# Substitutions in a nanobody against a YlxR domain-containing protein

The target was a YlxR domain-containing protein from Mycoplasmatota, possibly a single domain of it: MNEKNKIPYTRKCIITNEIVNHELLIRFDYNKSKNEVNLDLDRTLKGRGCYMLLNVENWTKAKKTKALNRAFRTNVSKETYDKIDKIIQEVLNEQEKYKN

The starting nanobody, numbered sequentially along its chain: QVQLQESGGGLVQAGGSLRLTCALSERISSISALGWFRQPPGKEREFVASLRRRDGRTHYTDSVKGRFTISRDNAENTLYLQMNSLKTEDTAVYYCAAGLFATATIVEAYIYWGQGTQVTVSS

Folding the sequences together gives this model.
């Protein structure tokens, strides 16, 4: 009997290429059957994931270079980026508040 | 400002039970994870249990599985840790914590912390 578990999963940040514990990364989800990309803050979505260390620099670069398009090999609309951006800005603003 | 305050710590004999309570000063819709950590004497803060806010999915470190239960009360904005069958190695300062996006097990992913409550388990 070998119930192997407890090995933390690592993932690559799509911007910096750093390989870190996936729990330090924000997750984006691609639902192939609906052709939808969503931000997955709660880790409840079941599609293919890609991951990023969340800070202002990385998200700015992700938008500029269309990093989600490359990671999911699909066209991700401006509307989708804008929707995700609104949520990410709220998270970044909240993170800044706790530093004080 | 989000503030977390633990209570319910104290001295208990091995085999006993304690219930820790964590009050959050306000509801924050952006919190995705709630957790309990502990710092044993002379050691680093370590993961105990977490609860994913959206659906209540829980995780526990192996040494507490079956003995500890994390839960919350939505009406009271309160997180609990029920600790049963306590052992001397459970002696630690216990902290509640909250994070803005889903995390399960690592200290670095939590950004709001309480001041801690001491739990001492005597043999």

All structures and outcomes here were computed by a predictive model, and none was measured in an assay.

## 1. Y112→D

The starting nanobody served as the first template, the design against which a mutant was compared. Its CDR3 residue Y112, which hydrogen-bonded to target E94 and lay against target Y98, became aspartate. The substitution was predicted to impair binding severely and was dropped. The model could not place the mutant reliably, probably because an aromatic contact had been traded for a negative charge beside E94.

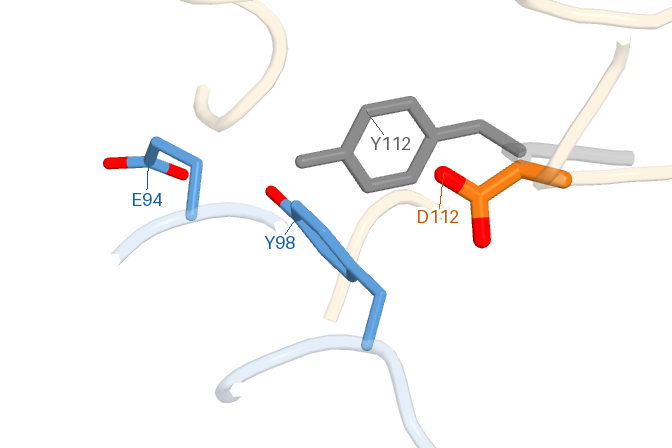
Y112→D beside target E94 and Y98, with the old side chain in gray, the new one in orange and target residues in blue. Only one of the repeated predictions is pictured each time, with dashes for its possible hydrogen bonds; the text goes by what most predictions agree on, which may be fewer bonds.

## 2. R54→E

In CDR2, R54 formed a salt bridge with target D42 and rested against both D42 and T44. With glutamate in its place, the nanobody was far less likely to bind, by the model, and the template stayed. No dependable complex emerged. Reversing the charge presumably turned attraction to D42 into repulsion.

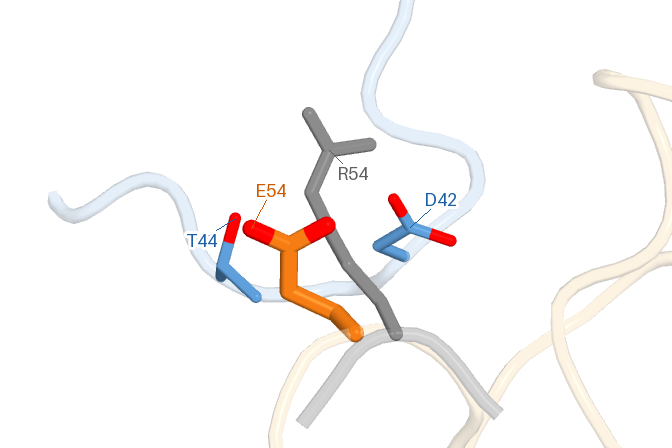
R54→E with target D42 and T44.

## 3. F101→L

The ring of F101, in CDR3, leaned on L41 in a target loop. The leucine mutant underperformed in silico and was set aside. Its position on the target was uncertain, but the result suggested that greasiness alone was insufficient here and that the broad, flat ring mattered.

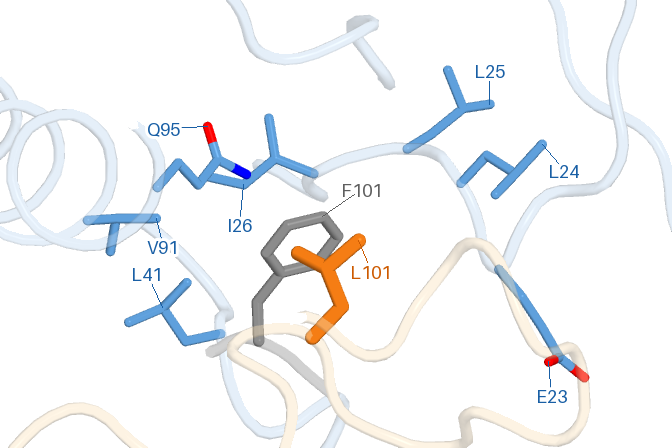
F101→L among target residues including I26, L41 and V91.

## 4. I106→W

CDR3 residue I106 touched target N21, E23 and L24, while its backbone hydrogen-bonded to E23. The calculation disfavored tryptophan here, so isoleucine remained. The binding mode was unresolved. A bulky indole may have been hard to fit where the loop's backbone ran so close to the target.

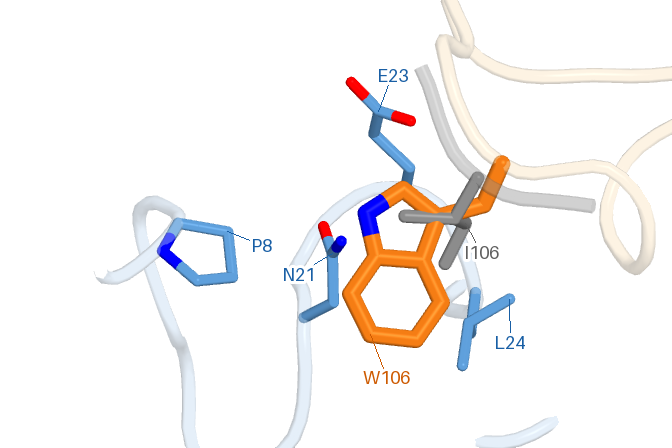
I106→W near target N21, E23 and L24.

## 5. R53→W, L100→P and A102→G

R53, in CDR2, had no consistent partner on the target. In CDR3, L100 contacted target V91, and A102 sat against target D42 and R43, sharing a backbone-to-backbone hydrogen bond with L41. Together the substitutions were expected to reduce affinity, and none was kept. The model settled on no clear arrangement. Proline restricts a backbone and glycine loosens it, so either might have disturbed CDR3, but their effects could not be separated from that of the tryptophan.

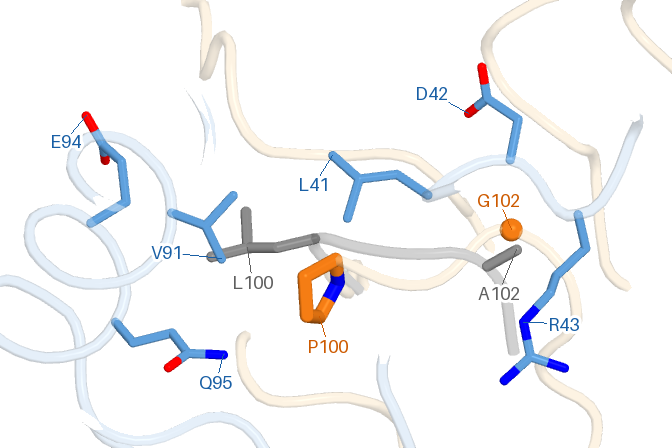
L100→P and A102→G, with target L41, D42, R43 and V91.

## 6. R54→S

Here R54, the nanobody's salt-bridge partner for target D42 and a neighbor of T44, was shortened to serine. Predicted binding was essentially unchanged, and the template kept its arginine. S54 still touched D42, without the salt bridge or the T44 contact. The ion pair thus seemed dispensable, which suggested that glutamate had done its damage mainly by adding a negative charge.

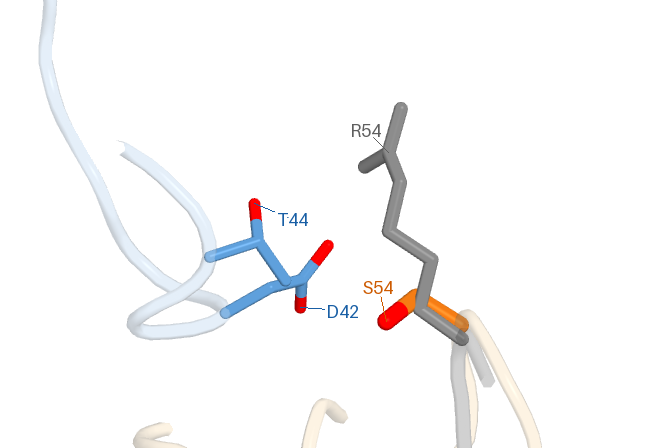
R54→S next to target D42 and T44.

## 7. F101→Q

Polar glutamine replaced the F101 ring that lay on target L41. By the model, this mutant was less likely to bind, and it was discarded. It had no well-defined placement. An amide is a poor partner for a leucine side chain, and, like the earlier leucine substitution, this one removed an aromatic surface.

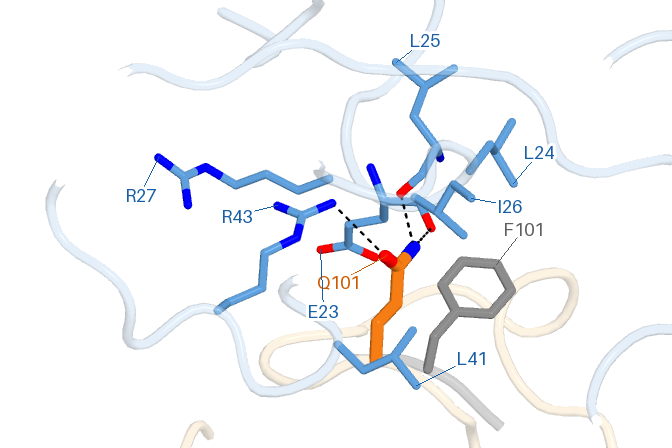
F101→Q with target residues including L25, I26 and L41.

## 8. I111→Y

I111, late in CDR3, rested on Q95 in the target's C-terminal helix. Tyrosine at this position was predicted to impair binding, leaving the template as it was. The modelled complex was too uncertain to show why, although the longer, rigid ring may have fitted the helix surface poorly.

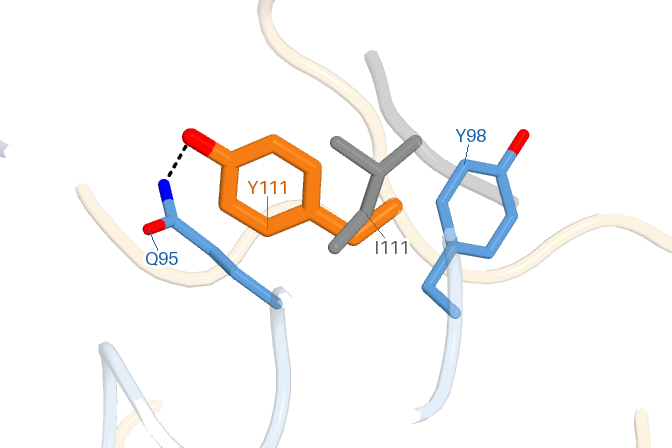
I111→Y alongside target Q95 and Y98.

## 9. S32→R, A102→E and I111→Y

S32, in CDR1, touched and hydrogen-bonded to target D42. A102 lay along the target's L41–R43 loop, and I111 met target Q95. The triple mutant was strongly disfavored by the calculation and went no further. No trustworthy structure was obtained. I111→Y had already been unfavorable alone, and A102→E plausibly added repulsion from D42, but the contribution of S32→R could not be read from this mixture.

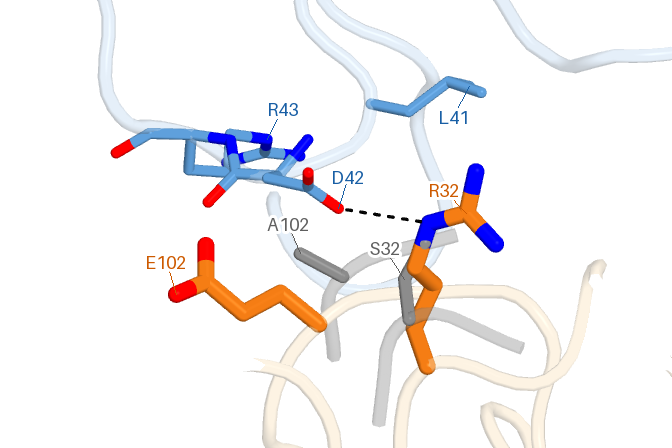
S32→R and A102→E around target L41, D42 and R43.

## 10. F101→W, I106→A and I111→L

These substitutions all fell in CDR3, where F101 contacted target L41, I106 contacted target N21, E23 and L24, and I111 contacted target Q95. In silico the combination underperformed the template, which was retained. Without a reliable complex, there were no contacts to explain the loss, and no single substitution could be blamed.

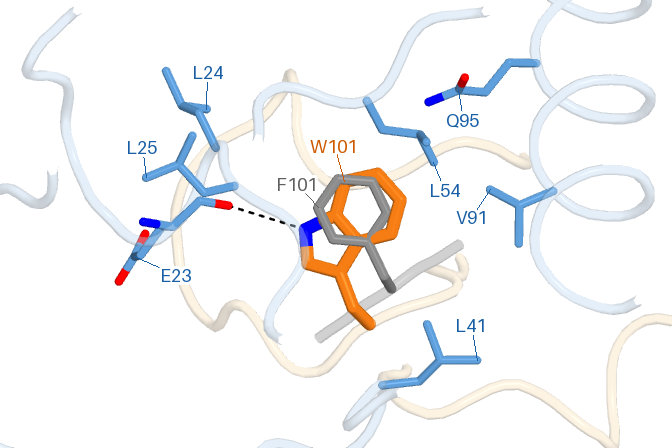
F101→W amid target residues including E23, L25, L41 and V91.

## 11. R54→K, F101→W and T103→V

In the template, R54 paired with target D42 and touched T44, F101 lay on target L41, and CDR3 residue T103 only grazed target E23. This mutant was predicted to improve binding and became the new template, with all three substitutions.

K54 stayed against D42 and T44, though without a salt bridge. W101 reached target L25 and V91 as well as L41, and hydrogen-bonded to the backbone of E23, against which V103 now rested. Tryptophan offers both a large nonpolar face and an NH donor, which made it an attractive explanation, but the gain belonged to the set as a whole.

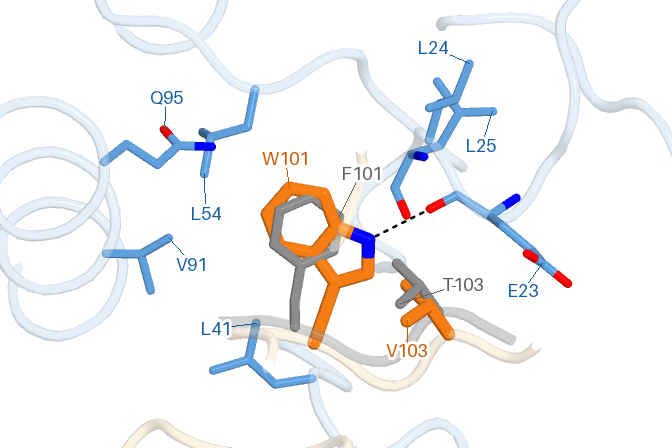
F101→W and T103→V with target residues including E23, L25, L41 and V91.

## 12. I106→A

In the new template, I106 touched target E23 and L24 and kept its backbone hydrogen bond to E23. Trimming it to alanine was expected to enhance affinity, and the substitution was carried forward into the template.

A106 preserved the hydrogen bond and the contact with E23 but no longer reached L24. Given the earlier tryptophan result, the position seemed to matter for its backbone, with a small side chain perhaps letting the loop settle more easily. Mutant 10 had contained both F101→W and I106→A, so its result pointed to I111→L or to the different background.

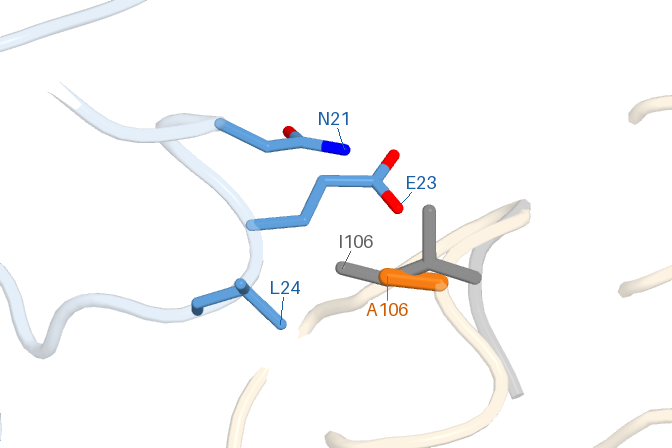
I106→A beside target N21, E23 and L24.

## 13. W101→V, A102→Y and V103→Y

Consecutive CDR3 residues changed together. W101 now lay against target I26 and L41 and hydrogen-bonded to the E23 backbone, A102 followed the target's L41–R43 loop, and V103 touched E23. The model rated the mutant much less likely to bind, and it was rejected. Its placement was indeterminate. Losing the indole and crowding in the tyrosines could each have contributed.

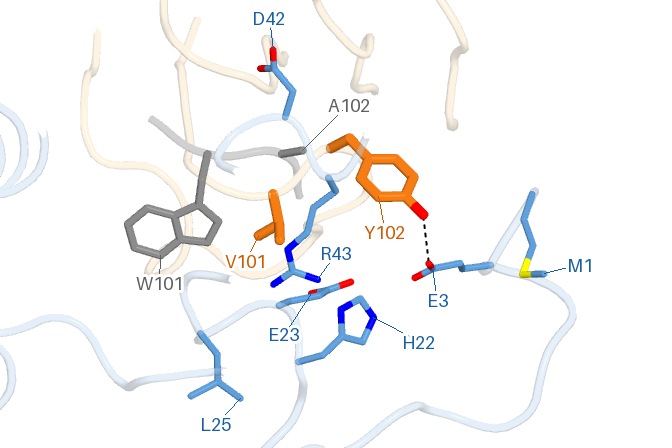
W101→V and A102→Y near target residues including E23, L25, D42 and R43.

## 14. L100→P

Proline was introduced by itself in place of L100, which contacted V91 and E94 on the target helix. A large drop in affinity was predicted, so leucine stayed. P100 still met V91 but lost E94, while nanobody I111 gained a contact with target Q95. Such modest changes hardly explained the size of the effect. Proline may have strained the backbone leading into W101 and A102, which would also fit mutant 5.

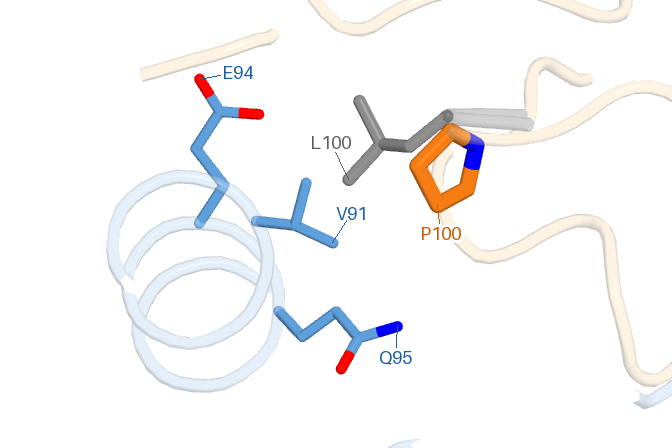
L100→P facing target V91, E94 and Q95.

## 15. A109→L

CDR3 residue A109 only brushed target E23 and L24. The leucine mutant underperformed by a wide margin in silico and was not adopted.

L109 did make contact with L24, but the rest of the loop changed. Nanobody W101 lost its hydrogen bond to the E23 backbone and its contact with I26, touching target L54 instead, and V103 came away from E23. The added bulk apparently gained a local contact at the cost of displacing more valuable ones.

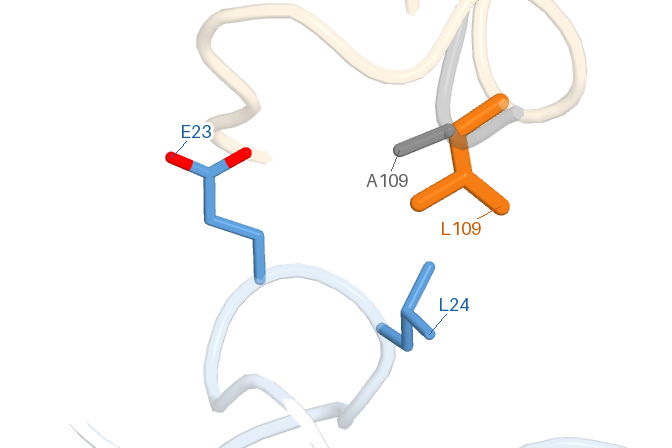
A109→L next to target E23 and L24.

## 16. W101→K

Lysine replaced W101, whose indole sat against target I26 and L41 and bonded to the backbone of E23. The calculation heavily disfavored the change, and tryptophan was kept. No convincing complex formed in the model. A flexible, charged side chain probably suited this largely nonpolar site poorly, in keeping with the other nonaromatic residues tried there.

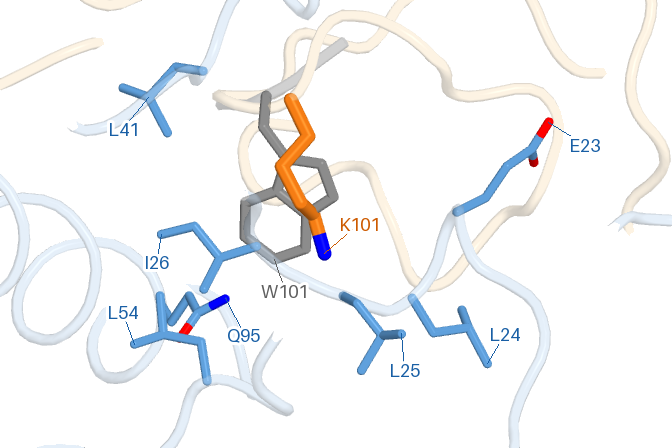
W101→K among target residues including E23, I26 and L41.

## 17. K54→Y

K54 lay against target D42 and T44. Exchanging it for tyrosine was expected to reduce affinity, and the template was unchanged. Y54 touched only T44, and nearby nanobody R52 lost its hydrogen bond to the backbone of target R43. Because neutral serine had been tolerated, the ring's bulk seemed a likelier cause than the missing charge.

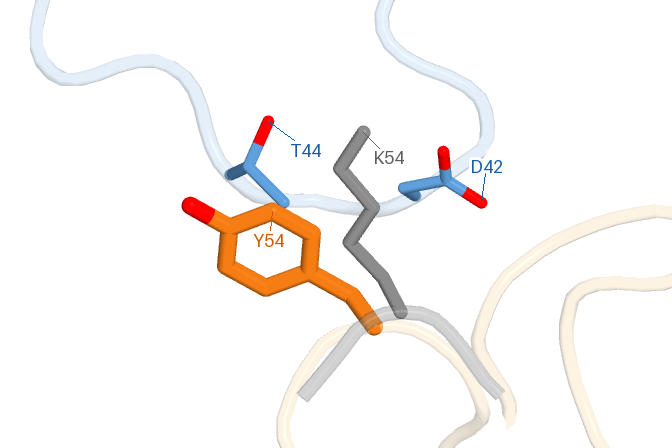
K54→Y with target D42 and T44.

## 18. S32→R

Arginine alone was substituted for S32, the CDR1 residue that touched and hydrogen-bonded to target D42. The mutant outperformed the template in silico and replaced it.

R32 formed a salt bridge with D42 and lay against target L41, so its charged tip and long aliphatic stem both appeared useful. Elsewhere, framework D62 gained a salt bridge with target K6 and I111 gained a contact with target Y98, while a hydrogen bond from the backbone of nanobody V2 to Y98 disappeared. The result suggested that the other substitutions in mutant 9 had masked a useful one, although the template had also changed since then.

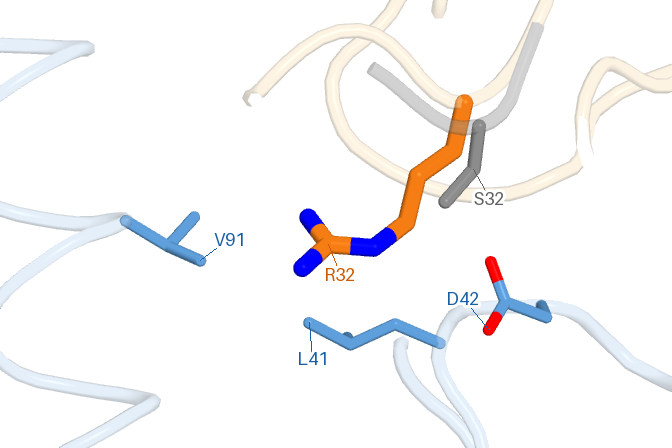
S32→R near target L41, D42 and V91.

## What the predictions favored for this target

The best design overall carried S32→R, R54→K, F101→W, T103→V and I106→A. It had a confidently modelled interface and was predicted to bind far better than the starting nanobody.

Its sequence was: QVQLQESGGGLVQAGGSLRLTCALSERISSIRALGWFRQPPGKEREFVASLRRKDGRTHYTDSVKGRFTISRDNAENTLYLQMNSLKTEDTAVYYCAAGLWAVATAVEAYIYWGQGTQVTVSS

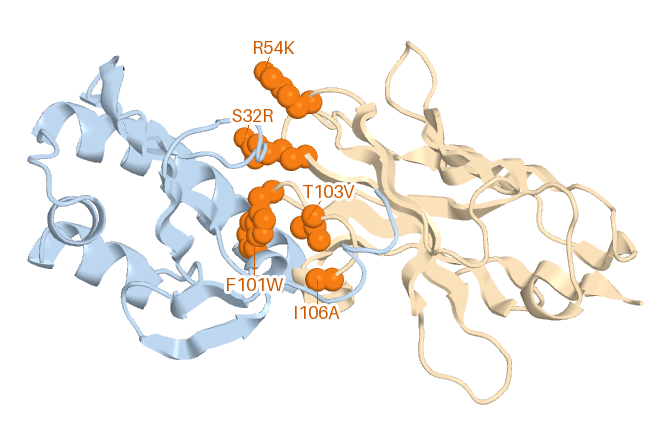
The whole final complex, with the target in pale blue, the nanobody in pale orange and side chains that differ from the start as orange spheres.

CDR3 carried most of the modelled interface. The predictions favored a large aromatic at nanobody position 101, where tryptophan met target I26, L41 and V91 and hydrogen-bonded to the E23 backbone. Smaller aliphatic, polar and charged residues were disfavored there. Target E23 also touched V103 and formed hydrogen bonds with the backbone of A104, T105 and A106. Around it, alanine was preferred at nanobody positions 106 and 109, and added bulk was costly.

At the target's L41–T44 loop, the calculations favored arginine at nanobody position 32 to pair with D42. Position 54 accommodated arginine, serine or, in combination, lysine, but not an acid or a tyrosine ring. A102 bonded backbone to backbone with target L41 and was best left alone, although it had only been changed alongside other residues.

Along the target helix from V91 to Y98, the predictions favored keeping the nanobody's L100, I111 and Y112. The substitutions to avoid there were proline at 100, tyrosine at 111 and aspartate at 112, which would put a negative charge beside target E94.